A minibinder against a toxin-antitoxin translational repressor

We start with a helical minibinder of 93 residues, which lays its second and third helices across two helices and a loop of its target, the cytotoxic translational repressor of a toxin-antitoxin stability system. Every structure and outcome here is computed, not measured.

Here is the target: MAGGFRVVGRTDRFKKDFARLDAQQQQAVLECIRDLALNPIPTVRRYHCVSNKRPKVYSLDVFPNHSYKMTIQIEGSDVTLRRVGTHKSIDGNP

And here is the starting design: SFKEALKLFKELEKLEGKEFVEAFEKMGGDAFEILHDILLEMPGGYDPNSPEFEEIMALYIQADDPKEYKKLHKKMMKIFEKYEKKLEKKKKQ

The two are predicted to dock like this:
């Protein structure tokens, strides 16, 4: 299904979002990024489209309790890390 | 090819400061493509729990000044050169 992605970049916003996370949250994000390379992406990440425009934007869960989300932009197999934060913040502005 | 891409990435070391950072960001996707290809295509190469991958990704996400980008470049070159030697060994077998 979906997976086997390569991270080719990150936005300035992702950089700032990541820097605000604590160490445990940062580690969970790194594990989420690592899972992007798997094929398929584990179902617990609830990978799904949140914008069908160009570029397409997808969301993944960072924690099993769904408290934090990470969004990515995709072009083919290439991923740019877009945002990371609370599910409320991300759902309002992915 | 891998050898050509690695040569171009290594040549970034000749640049300094802001010019290095800009050149790295232009190649960033290509450099990570090389890393992923090495990790995915080599027998026993890909390890999703690899501390090297996590360390490089953490540095990349947070890199800001030219010193941080130089550190990142150096770490990536060590990994690329390690796997280049592994590939050359396999060809001769």
């Amino acid at each position: 299904m979906a997976g086997g992605f390569r991270v080719v970049g990150r936005t300035d916003r992702f950089k700032k979002d990541f820097a605000r996370l604590d160490a445990q949250q940062q580690q969970a994000v790194l594990e989420c990024i690592r899972d992007l390379a798997l094929n398929p992406i584990p179902t617990v990440r609830r990978y799904h489209c949140v914008s069908n425009k160009r570029p397409k934007v997808y969301s993944l869960d960072v924690f099993p309790n769904h408290s934090y989300k990470m969004t990515i932009q995709i072009e083919g197999s290439d991923v740019t890390l877009r945002r990371v934060g609370t599910h409320k913040s991300i759902d309002g502005n992915p | 090819s891998f050898k050509e891409a690695l040569k171009l990435f290594k040549e970034l070391e000749k640049l300094e400061g802001k010019e290095f950072v800009e050149a790295f960001e232009k190649m960033g996707g290509d450099a990570f493509e090389i890393l992923h290809d090495i990790l995915l295509e080599m027998p026993g190469g890909y390890d999703p729990n690899s501390p090297e991958f996590e360390e490089i990704m953490a540095l990349y996400i947070q890199a800001d000044d030219p010193k941080e980008y130089k550190k990142l470049h150096k770490k990536m070159m060590k990994i690329f050169e390690k796997y280049e030697k592994k590939l050359e060994k396999k060809k001769k077998q």

On the binder's third helix, Met57 rests against the target's Val7, Leu30 and Ile33, and Ile61 against its Phe14, Phe18 and Leu81. Around them, the binder's Glu25, Glu33, Glu54 and Asp64 form salt bridges with target Arg10, Arg6, Arg34 and Lys15, respectively. Each round is compared with the best design so far, the parent sequence.

We first change Ser50 to Val, at a third-helix position with no lasting target contact. The variant outperforms the start in silico and becomes the parent sequence. Valine makes no steady contact either, though binder His36 and Glu54 now meet target Ala37 and Leu30. The helix may settle differently, but the contacts offer no direct explanation.

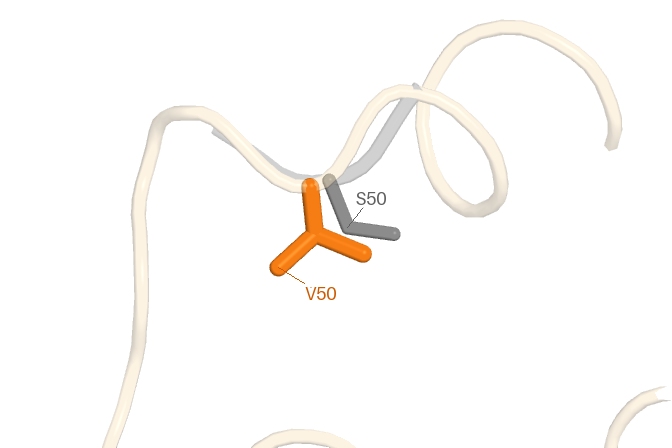
Ser50 to Val, with the old side chain gray and the new one orange; target residues, blue in these close-ups, are too distant to appear here. Dashes in these pictures mark polar contacts in a single prediction; the description keeps to bonds found in a majority of the models.

Round two takes Gln62 to Met, where the glutamine leans on target Phe18. This is expected to hurt, so we keep glutamine. Methionine touches both Phe18 and the target's Ala19, a reminder that extra contact need not mean a better design.

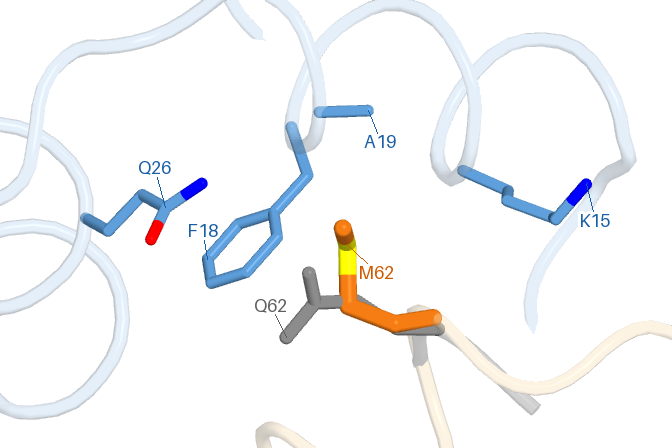
Gln62 to Met beside target Lys15, Phe18, Ala19 and Gln26.

Next come Glu33 to Ile, Met57 to Phe, Ile61 to Phe and Gln62 to Asp. The glutamate pairs with target Arg6, and the others cover the target's hydrophobic patch, including Phe18 and Leu30. The variant underperforms badly in silico, and no reliable complex emerges. Two added rings may crowd the patch, but we cannot single out one substitution.

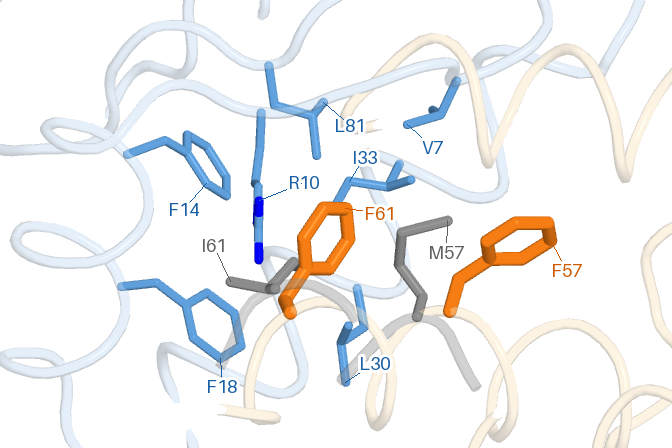
Ile61 to Phe and Met57 to Phe, overlaid on the earlier pose, near target Val7, Phe14, Phe18 and Leu30.

Round four combines His36 to Tyr, Pro51 to Lys, Ala58 to Leu and Gln62 to Met. The histidine touches target Arg6, Ala37 and the Phe5 backbone, the proline has no partner, the alanine meets target Leu30, and the glutamine target Phe18. Together they are expected to help, and all four carry forward.

Tyr36 moves its hydrogen bond to the target's Val7 backbone, Leu58 spans target Phe18 and Leu30, Met62 adds target Ala19, and Lys51 stays free. Binder Val50 also reaches target Arg34. Fuller hydrophobic coverage may explain the gain, although Met62 alone was unfavorable and could be a passenger.

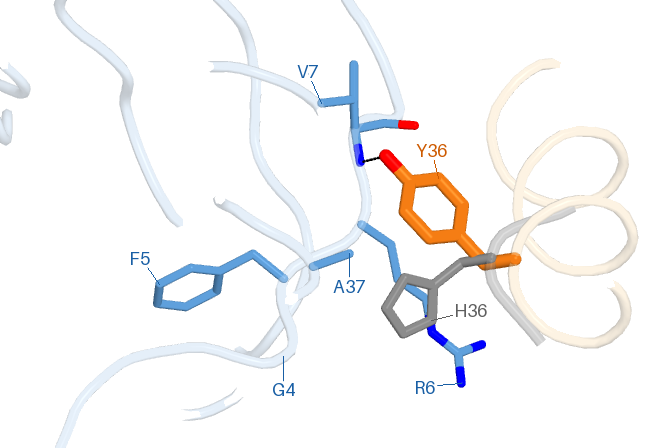
His36 to Tyr among target Phe5, Arg6, Val7 and Ala37.

Now we change Gly28 to Ile in the second helix, where glycine has no regular contact. In silico, this outperforms the parent sequence by a wide margin, and we adopt it. Ile28 sits against target Val8, while binder Asp30 pairs with target Arg6 and binder Phe32 meets target Val7. Tyr36 shifts its hydrogen bond to the target's Ile33 backbone. Isoleucine probably supplies missing hydrophobic surface, and replacing glycine may also steady the helix.

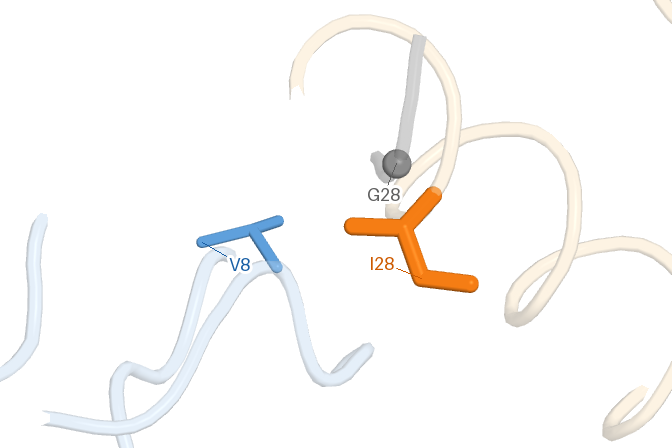
Gly28 to Ile beside target Val8.

In round six, Tyr46 to Lys replaces a ring that only grazes target Arg34. The prediction hardly moves, and tyrosine stays. Lysine finds no lasting partner, suggesting that this side chain contributes little.

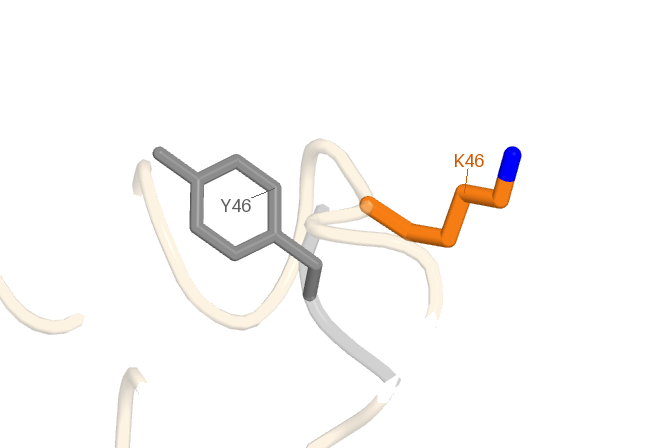
Tyr46 to Lys, with the old binder overlaid on the new pose and no target residue in range.

Then we try Phe32 to Leu, Glu54 to Tyr, Ile61 to Glu and Asp64 to Trp. On the target, the phenylalanine touches Val7, the glutamate Gln27, Leu30 and Arg34, the isoleucine the Phe14 pocket, and the aspartate Lys15. The set is expected to hurt severely. The binder cannot be placed with confidence, plausibly because two salt bridges go while a charge enters a hydrophobic pocket.

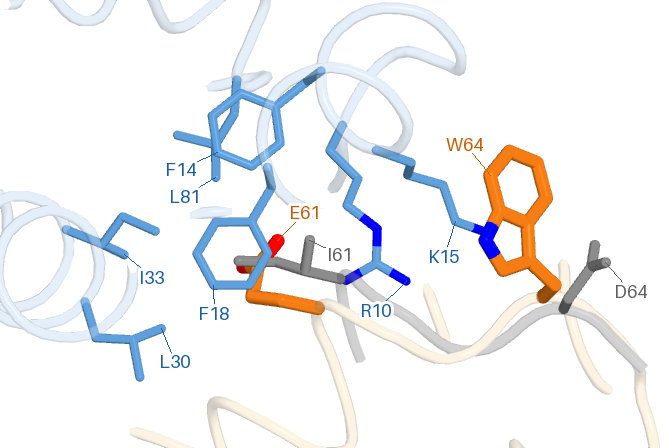
Ile61 to Glu and Asp64 to Trp near target Arg10, Phe14, Lys15 and Phe18.

Round eight changes Pro43 to Ala, in a binder loop position without steady target contact. It underperforms heavily in silico, leaving no dependable arrangement of the two proteins. Contacts do not explain this; perhaps proline's rigidity shapes the loop that aligns the two contacting helices.

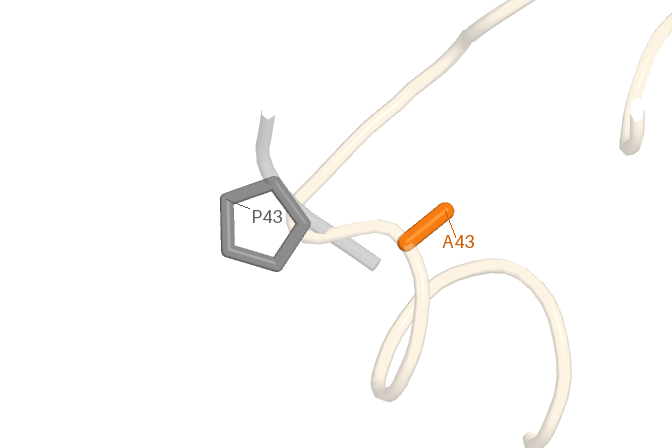
Pro43 to Ala, overlaid on the earlier pose, with no target residue nearby.

What about Met57 to Tyr, where methionine lies on target Val7, Leu30 and Ile33? This is expected to hurt a great deal. Tyrosine keeps Val7 and Ile33 but loses Leu30, and binder Tyr36 loses its hydrogen bond. A rigid ring with a polar tip probably fits this hollow less well than a flexible chain.

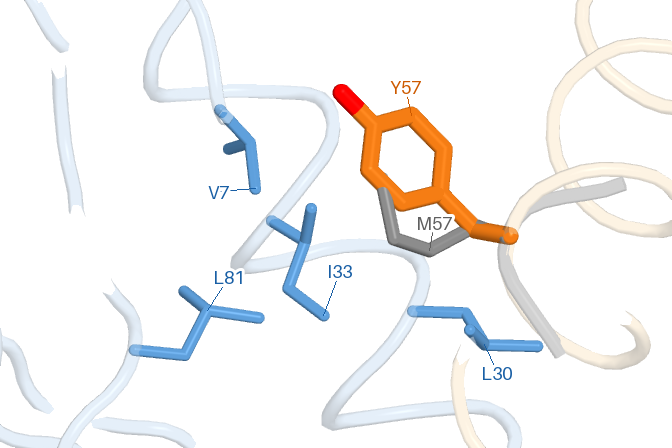
Met57 to Tyr among target Val7, Leu30, Ile33 and Leu81.

Round ten takes Ile28 to Lys, at the contact with target Val8. The variant greatly underperforms the parent sequence in silico. Lysine still touches Val8, but binder Glu25 loses target Arg10, and binder Tyr36 loses target Arg6 and Ile33. A positive charge is likely unwelcome beside this arginine-bearing loop.

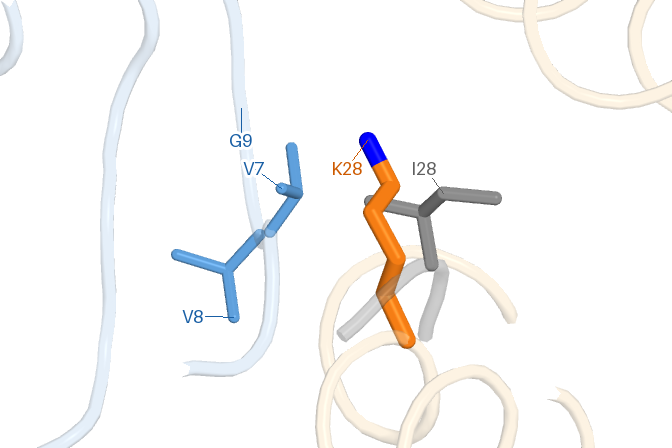
Ile28 to Lys beside target Val7, Val8 and Gly9.

With Ile56 to Val, we shorten a third-helix residue that does not engage the target. The computed result is about even, and isoleucine remains. Valine makes no steady contact either, so the missing methyl group seems to matter little.

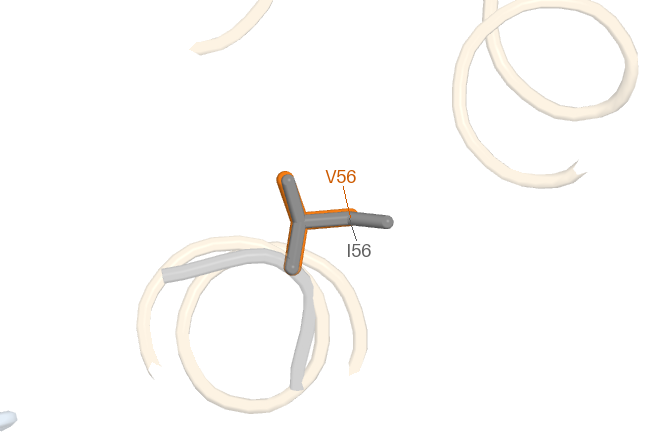
Ile56 to Val, with no target residue close enough to show.

Round twelve brings Tyr36 to Trp, Glu54 to Leu, Tyr60 to Ile and Ala63 to Trp. Tyr36 touches target Arg6, Ile33 and Ala37, and Glu54 bridges to target Arg34. Tyr60 lies on target Gly9 and Arg10, while Ala63's backbone bonds to target Arg10 and Lys15. The combination is expected to hurt sharply, and it yields no trustworthy complex. Lost polar contacts and added bulk could both contribute.

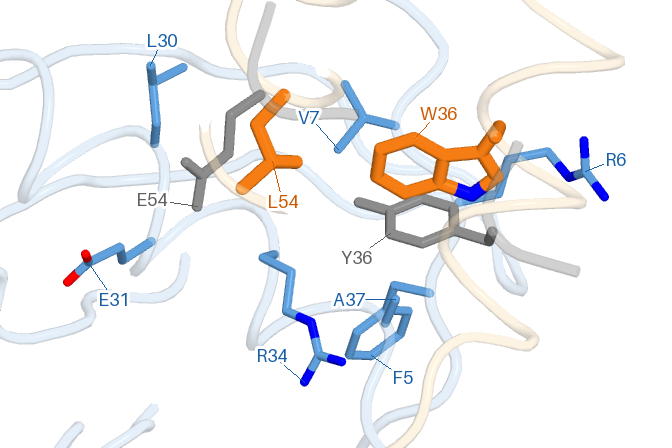
Tyr36 to Trp and Glu54 to Leu near target Arg6, Leu30, Arg34 and Ala37.

Next is Val50 to Trp, where valine rests on target Arg34. The two designs perform alike in silico, so we retain valine. Tryptophan meets the same arginine, while binder Tyr36 loses its hydrogen bond. There appears to be room here, but no reward for filling it.

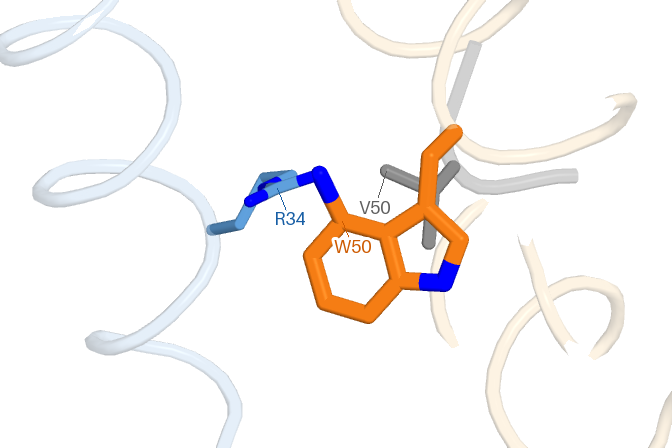
Val50 to Trp beside target Arg34.

Round fourteen joins Glu33 to Asp, Tyr36 to Leu, Phe53 to Leu and Ala63 to Lys. On the target, the glutamate and tyrosine share Arg6, the phenylalanine covers Ile33 and Arg34, and the alanine's backbone holds Arg10 and Lys15. This variant underperforms by a long way in silico, and its placement is uncertain. Shortening three contacting side chains may loosen the fit, though the effects cannot be separated.

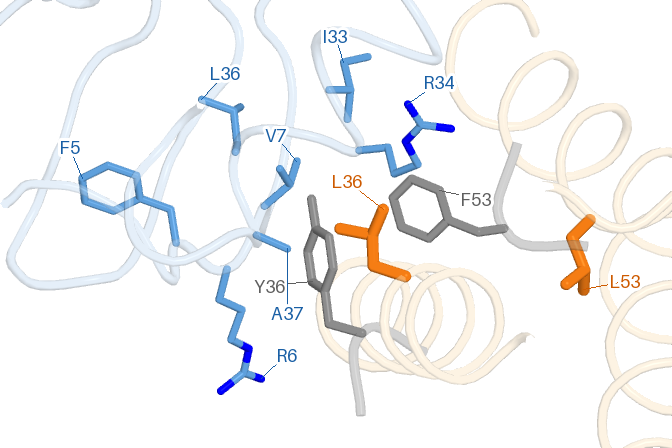
Tyr36 to Leu and Phe53 to Leu near target Arg6, Ile33, Arg34 and Ala37.

Now consider Glu25 to Trp, Leu40 to Ile, Tyr46 to His and Glu54 to Asn. The glutamates pair with target Arg10 and Arg34, the leucine brushes target Ala37 and Leu38, and the tyrosine skims Arg34. These are expected to hurt greatly. Of the new residues, only Asn54 keeps a contact, with target Leu30, and binder Ile28 and Phe32 let go of the target loop. Losing both salt bridges is a plausible cause.

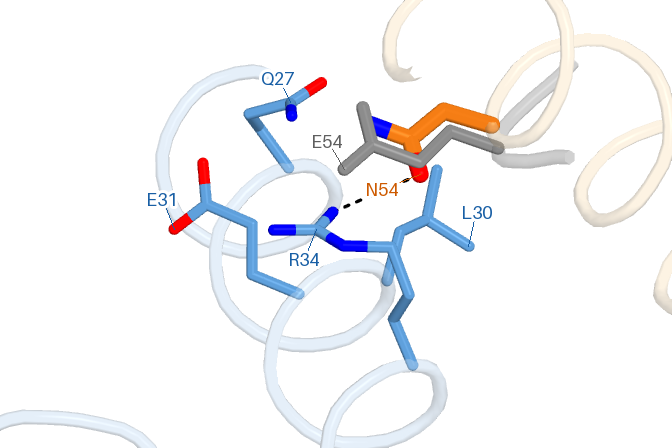
Glu54 to Asn among target Gln27, Leu30, Glu31 and Arg34.

Round sixteen changes Tyr36 to Met, replacing a ring that lies on target Arg6 and Ala37 and bonds to the target's Ile33 backbone. The computed effect is neutral, and the parent sequence stands. Methionine retains only Ala37, which suggests that the ring and its hydrogen bond are dispensable.

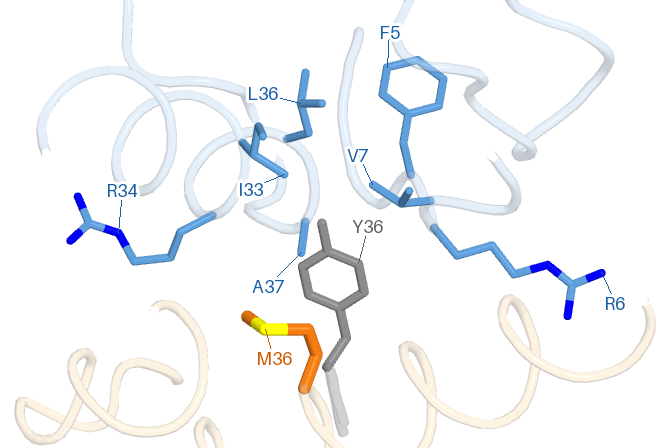
Tyr36 to Met near target Arg6, Ile33 and Ala37.

In round seventeen we take Ile61 to Tyr. Isoleucine nestles among target Phe14, Phe18 and Leu81, with its backbone bonded to target Arg10. In silico, tyrosine underperforms drastically, and no convincing complex forms. The pocket is probably too tight for its ring and too hydrophobic for its hydroxyl.

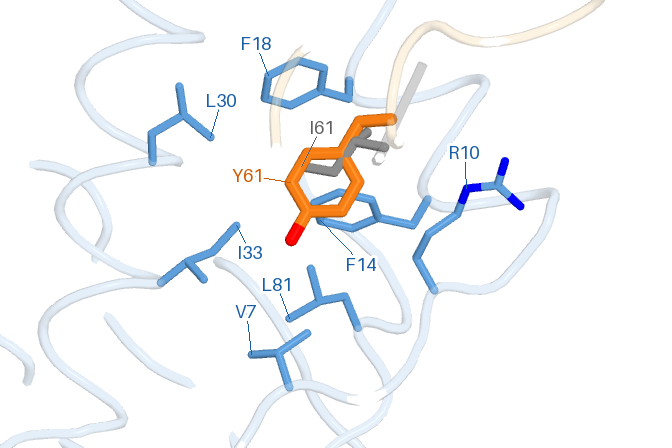
Ile61 to Tyr among target Arg10, Phe14, Phe18 and Leu81.

The best design overall is therefore the one from round five, which far outperforms the start in silico. It carries Ile28, Tyr36, Val50, Lys51, Leu58 and Met62.

Its sequence is: SFKEALKLFKELEKLEGKEFVEAFEKMIGDAFEILYDILLEMPGGYDPNVKEFEEIMLLYIMADDPKEYKKLHKKMMKIFEKYEKKLEKKKKQ

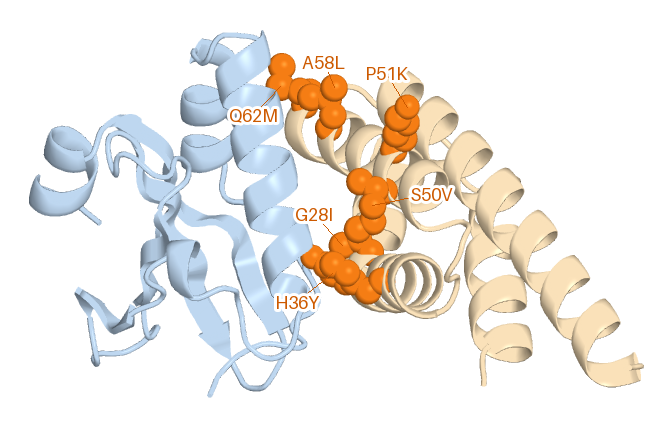
The final complex, with the target pale blue, the binder pale orange and side chains that differ from the start as orange spheres.

So what does this target want? The predictions favor a hydrophobic, non-aromatic center at binder Met57 and Ile61, with Leu58 alongside, and a hydrophobic side chain at position 28 against target Val8. Around that center, the favored design keeps acidic residues at binder positions 25, 30, 33, 54 and 64, facing the target's arginines and Lys15, though none is tested alone. It also keeps Phe32, Phe53 and Tyr60 against the target, and backbone hydrogen bonds from positions 60, 61 and 63 to target Arg10.

Binder positions 36, 46, 50 and 56 tolerate some variation. The predictions argue against tyrosine at 57 or 61, lysine at 28, giving up several salt bridges at once, and replacing Pro43, which seems to matter without any steady contact of its own.